Interviewer: We start with a nanobody modelled against an anti-sigma factor antagonist from Gammaproteobacteria.

Target: MTIKHQGAVAIIEPQRKRIDASFAIKFREDVVALVEQGQKKLVLNMTNVEFIDSSGLGAVVSIMKVIGGNQNLTLCYVKDSVLAVFKLTRMDKIFIILPNEEEAVARLQP

Starting nanobody: QVQLVESGGGSVQPGGSLRLSCVVSGYTDGVRGVGWFRQVPGKGLEWVSGISFSRGSTYYADSVKGRFTISQDNAKNTVYLQMNSLKPEDTAMYYCAAVRKRPGSDAYDFYWGKGTQVTVSS

Predicted starting complex, target first:
């Protein structure tokens, strides 16, 4: 995954089409390392992600818990295929999903 | 509970160096790492660098890569930020934050120091 910053916000972009069981553990562990380095505000840029399964969804939920709640995590560029999974599991009511990176970052600014 | 004291700030000319220290004390069980932040008056807080003790990993904001180095002492109670090739835009109040994993939880708590001023000017 790639990581960039805007102020105190870390912008994380998975370089995978699929967030599934083969990636989910590493993805969570990499994000925990960022949190341990002092990064409290996260944007997850989903621009490359076309598929997410239950393992991948579990990783995103775990990240939200690690970061201390949905006020510290926003998602952007969520494709329709992934958004459909969020709606079926009702995670669209828990995750803060915004159309682009600029809005996703702005939502986390104090 | 967790207490942080920054030191090592001061005034330096462009191109100069400073070494900041962040001493972490008090109830330090569960402290997993330290992040350095900076703030210019009237602007937002900027994350600069961080170190994870448990994972042994370090990371840097693009604006400081190649110029700043974060490290930890052998006693594991002090984190340093070596700042080389300093520029006027590095002028800010610098804060360290300790990141502590809450016992019996996935959540992390952040504890902040009071800051140390760095001024880079001719």
């Amino acid at each position: 995954m790639t990581i960039k910053h805007q102020g105190a916000v870390a912008i994380i972009e998975p370089q995978r089409k699929r967030i599934d069981a083969s990636f989910a553990i590493k993805f969570r562990e990499d994000v925990v390392a960022l949190v341990e380095q002092g990064q409290k505000k996260l944007v997850l840029n989903m621009t490359n992600v076309e598929f997410i399964d239950s393992s991948g969804l579990g990783a995103v939920v775990s990240i939200m818990k690690v970061i201390g709640g949905n006020q510290n995590l926003t998602l952007c560029y969520v494709k329709d295929s992934v958004l459909a999974v969020f709606k079926l599991t009702r995670m669209d009511k828990i995750f803060i999903i915004l159309p682009n990176e600029e809005e996703a970052v702005a939502r986390l600014q104090p | 509970q967790v207490q942080l004291v920054e030191s090592g700030g001061g005034s330096v000319q462009p191109g100069g160096s400073l070494r900041l220290s962040c001493v972490v004390s008090g109830y330090t069980d569960g402290v997993r790492g330290v992040g350095w932040f900076r703030q210019v008056p009237g602007k937002g807080l900027e994350w600069v660098s961080g170190i994870s003790f448990s994972r042994g990993s370090t990371y840097y904001a693009d604006s400081v890569k190649g110029r700043f180095t974060i490290s930890q002492d052998n006693a594991k109670n002090t984190v340093y930020l070596q700042m080389n090739s300093l520029k006027p835009e590095d002028t800010a109040m610098y804060y360290c934050a300790a990141v502590r994993k809450r016992p019996g939880s996935d959540a992390y708590d952040f504890y902040w120091g009071k800051g140390t001023q760095v001024t880079v000017s001719s």

How does it sit?

Designer: Every structure and outcome here is computed, not measured. Numbering runs sequentially along each chain, without an antibody scheme.

The binder's loops surround a helix end carrying target E36 and Q37. Target E36 forms salt bridges with binder R32 and R55, and hydrogen bonds with binder S52, S54 and Y108. Alongside, the binder's framework residues L45 and W47 bond backbone to backbone with target A8 and G7.

Interviewer: Does the T58→Y + A107→D variant lose affinity?

Designer: Yes, it is predicted to. Binder position 58 in CDR2 stops brushing target Q37, and position 107 in CDR3 still grazes target K65 but no longer V66. Despite some new contacts elsewhere, binder S57 and Y108 lose their hydrogen bonds to target Q37 and E36, which may explain the decline.

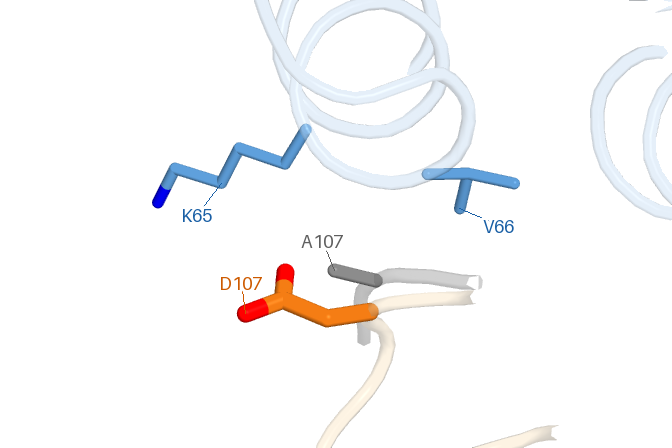
A107→D beside target K65 and V66, with the old side chain gray, the new one orange and target residues blue. In every panel, a dashed line is a polar contact in that particular model; a bond that most other predictions lack is treated as absent in the text.

Interviewer: What verdict would you give G35→R + Y108→F?

Designer: Unfavourable; predicted binding falls sharply, with no reliable placement. Phenylalanine lacks the hydroxyl that binder Y108 offers target E36. In CDR1, arginine adds bulk where glycine skims target Q37 and G38. Either could be responsible.

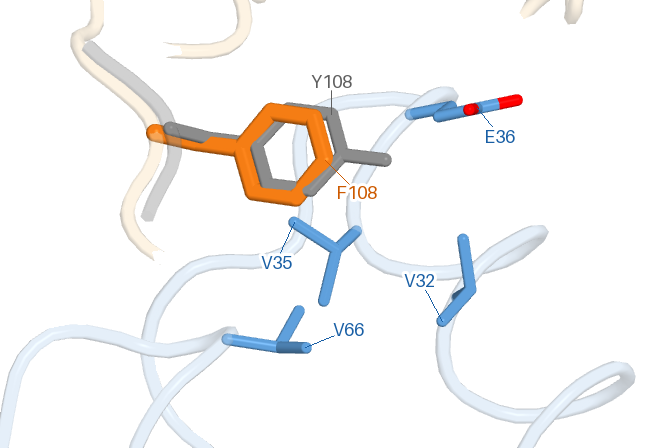
Y108→F overlaid on the earlier pose, with target V32, V35, E36 and V66.

Interviewer: How does G35→T + V99→N + Y108→K change affinity?

Designer: Probably lowers it greatly, and the pose becomes uncertain. Binder V99 and Y108 both rest against target V35 and E36. Polar replacements may spoil that packing, while threonine could crowd target Q37 and G38.

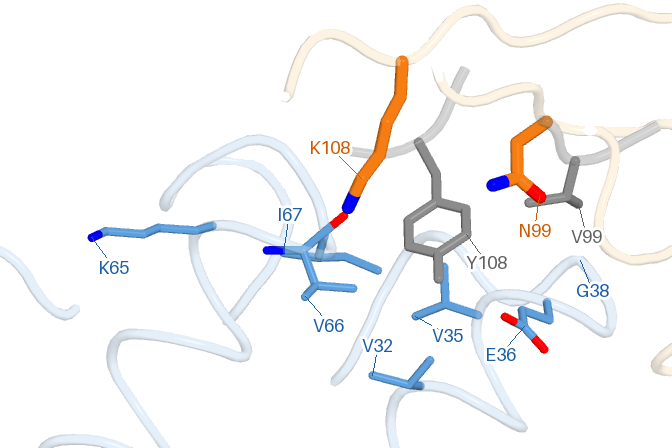
Y108→K and V99→N on the earlier pose, near target V35, E36 and V66.

Interviewer: Does T58→I + V99→L lose affinity?

Designer: Yes, predicted affinity drops. Binder I58 only brushes target Q37, as threonine does. L99 keeps the binder's contact with target V35 and E36 and adds G38. Binder R55 also comes near target R28, another positive charge, but these contacts don't clearly explain the loss.

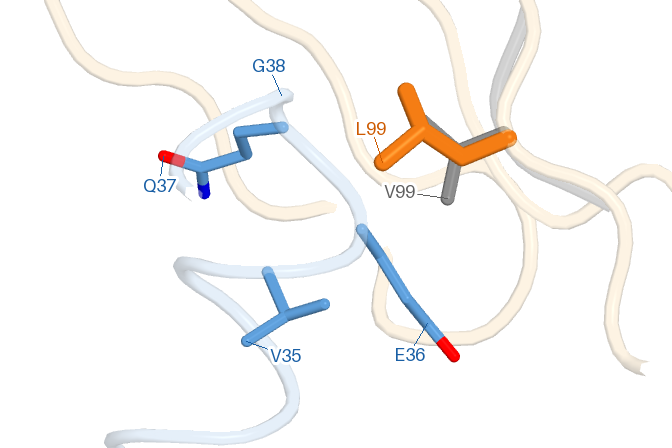
V99→L beside target V35, E36, Q37 and G38.

Interviewer: Your verdict on G33→R + G50→V?

Designer: Strongly unfavourable for predicted binding, with no convincing pose. Binder G33 lies lightly against target E36, and binder G50 against target Q37. Glycine has no side chain, so these positions may provide clearance for the helix end.

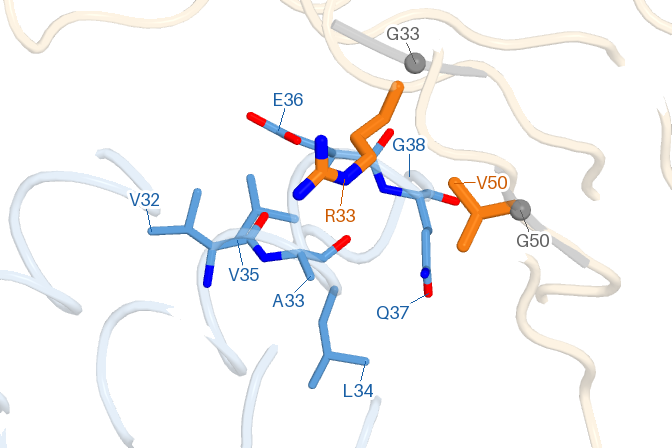
G33→R and G50→V on the earlier pose, along target V32 through G38.

Interviewer: How does T58→I + F110→E change affinity?

Designer: Probably raises it greatly, and this variant replaces the start as the incumbent. Binder I58 still just grazes target Q37. In CDR3, F110 lies against target G38 and K40, whereas E110 keeps only the lysine contact. An acid plausibly suits that positive neighbour, although no salt bridge appears and neither edit is isolated. Binder R55 again approaches target R28, so that proximity doesn't preclude a gain.

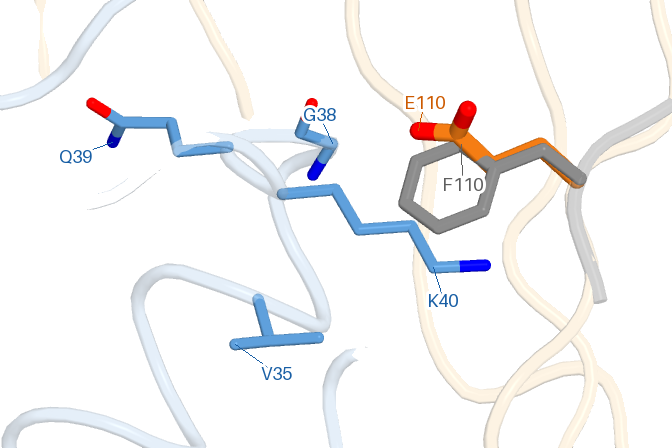
F110→E beside target V35, G38, Q39 and K40.

Interviewer: Against that incumbent, does S52→P + S57→G + Y108→F lose affinity?

Designer: Yes, a loss is predicted. Binder positions 52 and 108 stop hydrogen bonding to target E36, and F108 retains only packing against target V66. Position 57 trades its bond to target Q37 for a backbone bond to D30. The nanobody shifts, gaining contacts with target M1, E29 and D30 but losing its framework bonds to target G7 and A8, apparently a poor exchange.

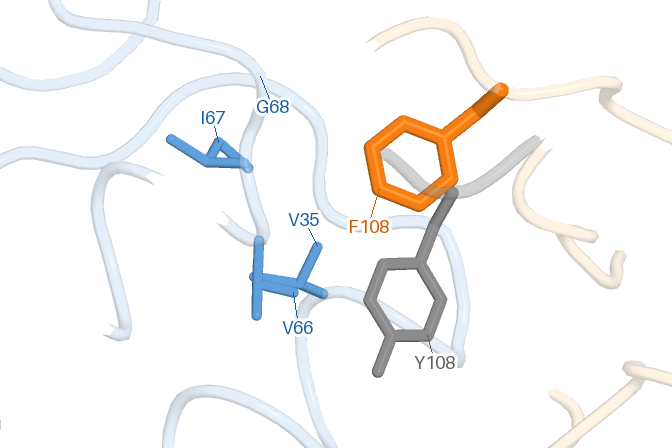
Y108→F with the old binder overlaid on the new pose, near target V35, V66, I67 and G68.

Interviewer: What is the verdict on R32→H + G50→Q + S52→T?

Designer: Unfavourable; computed binding drops steeply and no dependable pose emerges. Histidine is shorter than arginine and mostly neutral, so it probably forfeits the salt bridge to target E36. The other edits add bulk beside target Q37 and E36.

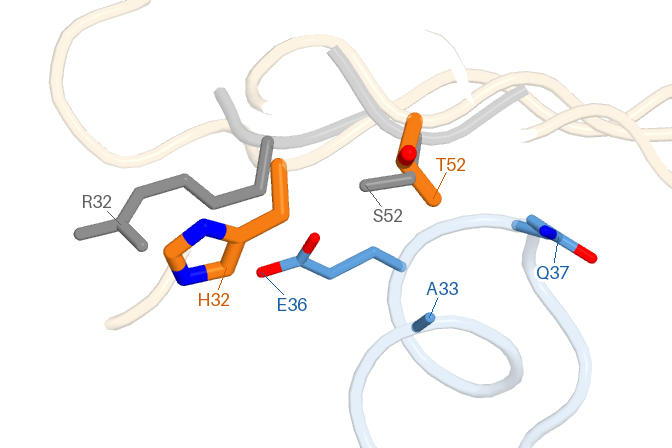
R32→H and S52→T on the earlier pose, with target A33, E36 and Q37.

Interviewer: How does R32→L + G50→N affect affinity?

Designer: It is expected to fall a long way, with the placement unresolved. Leucine cannot pair with the charge on target E36, and asparagine may crowd target Q37. Their effects can't be separated.

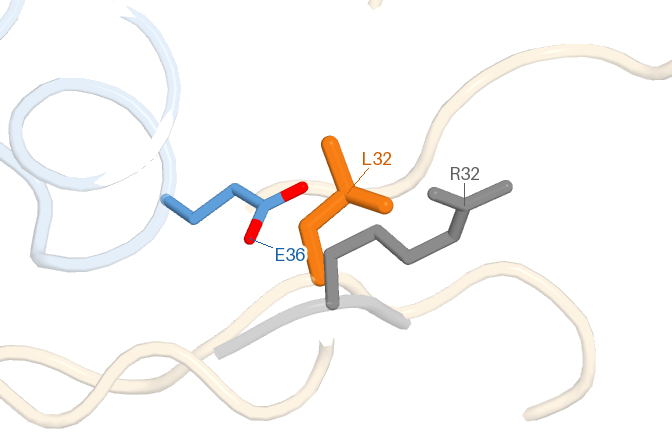
R32→L on the earlier pose, beside target E36.

Interviewer: Does S54→L + S57→N + Y108→R lose affinity?

Designer: Yes, heavily in the prediction, which offers no trustworthy pose. The binder gives up the S54 and Y108 hydroxyls that bond to target E36, and alters S57, its partner for target Q37. Arginine may also fit poorly where the tyrosine ring meets target V35 and V66.

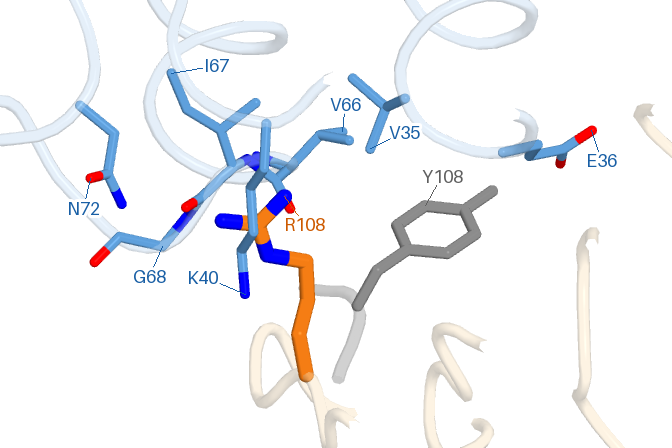
Y108→R on the earlier pose, near target V35, E36, K40 and V66.

Interviewer: How would you judge S52→D + R55→K + S57→T?

Designer: Very unfavourable for modelled binding, and the pose is in doubt. Aspartate puts a negative charge where serine bonds to target E36, inviting repulsion. Lysine keeps the charge of binder R55 but lacks its broad hydrogen-bonding head, and threonine adds a methyl near target Q37.

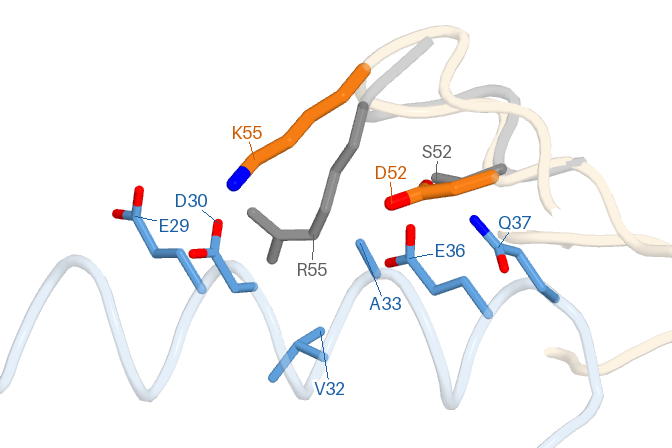
R55→K and S52→D on the earlier pose, near target E29, A33, E36 and Q37.

Interviewer: What does V34→D + D106→L + Y108→R do to affinity?

Designer: Probably lowers it severely; no clear docking is predicted. Binder V34 grazes target E36 and Q37, so aspartate there could meet a like charge. Leucine removes an acid near target K65, and the binder again loses its tyrosine ring against target V35 and V66.

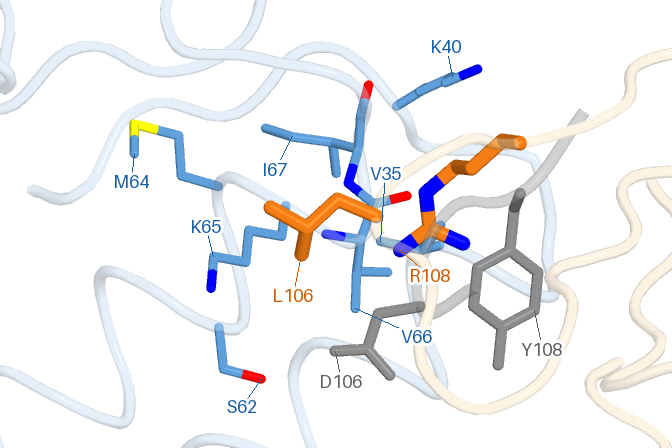
Y108→R and D106→L on the earlier pose, near target V35, S62, K65 and V66.

Interviewer: Does G35→S + G50→F + I58→W cost affinity?

Designer: Yes, the predicted loss is large, with no credible placement. All three binder positions lightly touch target Q37 in the incumbent, and all grow. Crowding seems plausible, since a light contact needn't mean spare room.

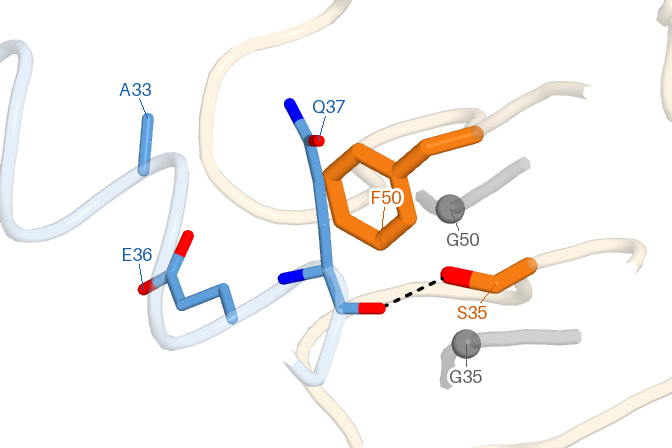
G50→F and G35→S with target A33, E36 and Q37.

Interviewer: What verdict would you give V99→L + D106→E?

Designer: Favourable; predicted binding goes up, and both edits join the incumbent. Binder D106 only skims target K65 and V66, but E106, one carbon longer, forms a salt bridge with target R28 and a hydrogen bond with S62. Leucine extends the packing of binder position 99 from target E36 to G38 and K40. Because V99→L also appears in an earlier losing variant, the glutamate is a tempting explanation, but it isn't isolated.

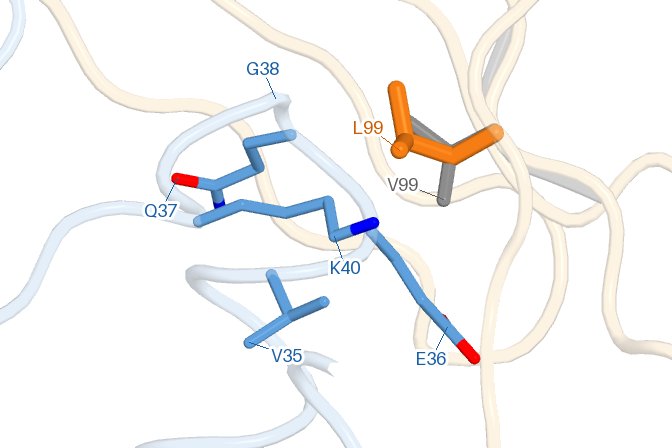
V99→L among target V35, E36, Q37, G38 and K40.

Interviewer: How does T28→I + S57→L + Y59→S change affinity?

Designer: The prediction raises it, so all three carry forward. Binder position 57 gives up its hydrogen bond to target Q37 and just brushes that residue and A33. Position 59 stops packing against target I3 and H5 and bonds to Q37 through both backbone and side chain, which may more than compensate. Binder position 28 has no persistent target contact before or after.

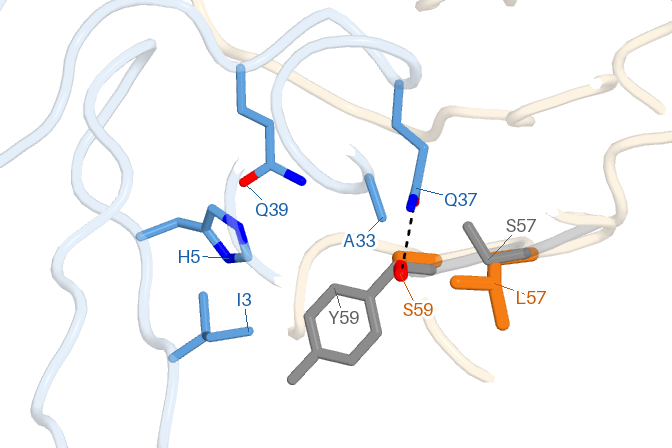
Y59→S and S57→L with target I3, H5, A33, Q37 and Q39.

Interviewer: Does S52→I + E106→Y + Y108→F lose affinity?

Designer: Yes, predicted affinity plunges, leaving no reliable pose. The binder loses the S52 and Y108 hydroxyls directed at target E36, along with the glutamate that engages target R28 and S62. Hydrophobic bulk apparently can't replace those polar partners.

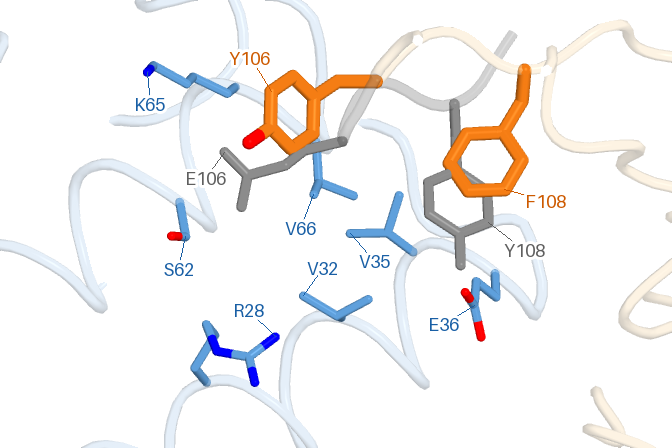
Y108→F and E106→Y near target R28, E36, S62 and V66.

Interviewer: Which design comes out best overall?

Designer: The incumbent carrying T28→I + S57→L + T58→I + Y59→S + V99→L + D106→E + F110→E. It is predicted to bind far better than the start, with a confidently modelled interface.

Final nanobody: QVQLVESGGGSVQPGGSLRLSCVVSGYIDGVRGVGWFRQVPGKGLEWVSGISFSRGLISYADSVKGRFTISQDNAKNTVYLQMNSLKPEDTAMYYCAALRKRPGSEAYDEYWGKGTQVTVSS

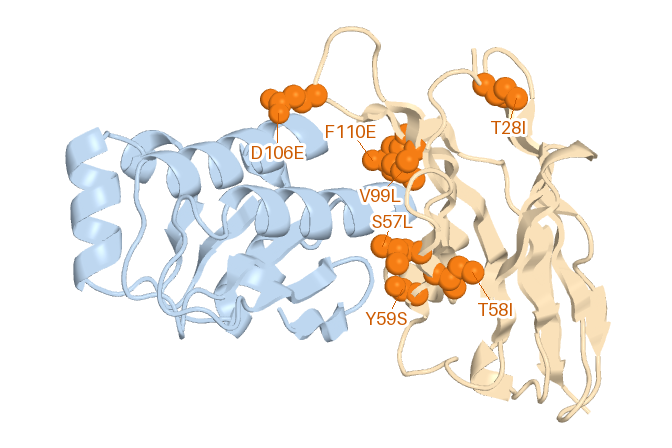
The final complex, with the target pale blue, the binder pale orange and side chains that differ from the start as orange spheres.

Interviewer: So what does this target want from a binder?

Designer: The predictions favour surrounding target E36 with hydrogen-bond donors and positive charge: small hydroxyls at binder 52 and 54, tyrosine at 108, and arginines at 32 and 55. In the final model, binder R55 forms salt bridges with target E29 and E36, while binder R32 simply rests against that E36. Binder Y108 also covers target V32, V35 and V66.

Around that centre, they favour glutamates at binder 106 and 110, facing target R28 and K40, and serine at binder 59 for target Q37. Leucine fits at binder 99 in that company. Binder framework residues F37 and L45 through W47 hold the target loops around G38 and G7.

They argue against enlarging the binder's glycines at 33, 35 and 50, placing acids beside target E36, or replacing binder Y108, even with phenylalanine. Since every variant combines edits, these preferences for single positions remain inferences.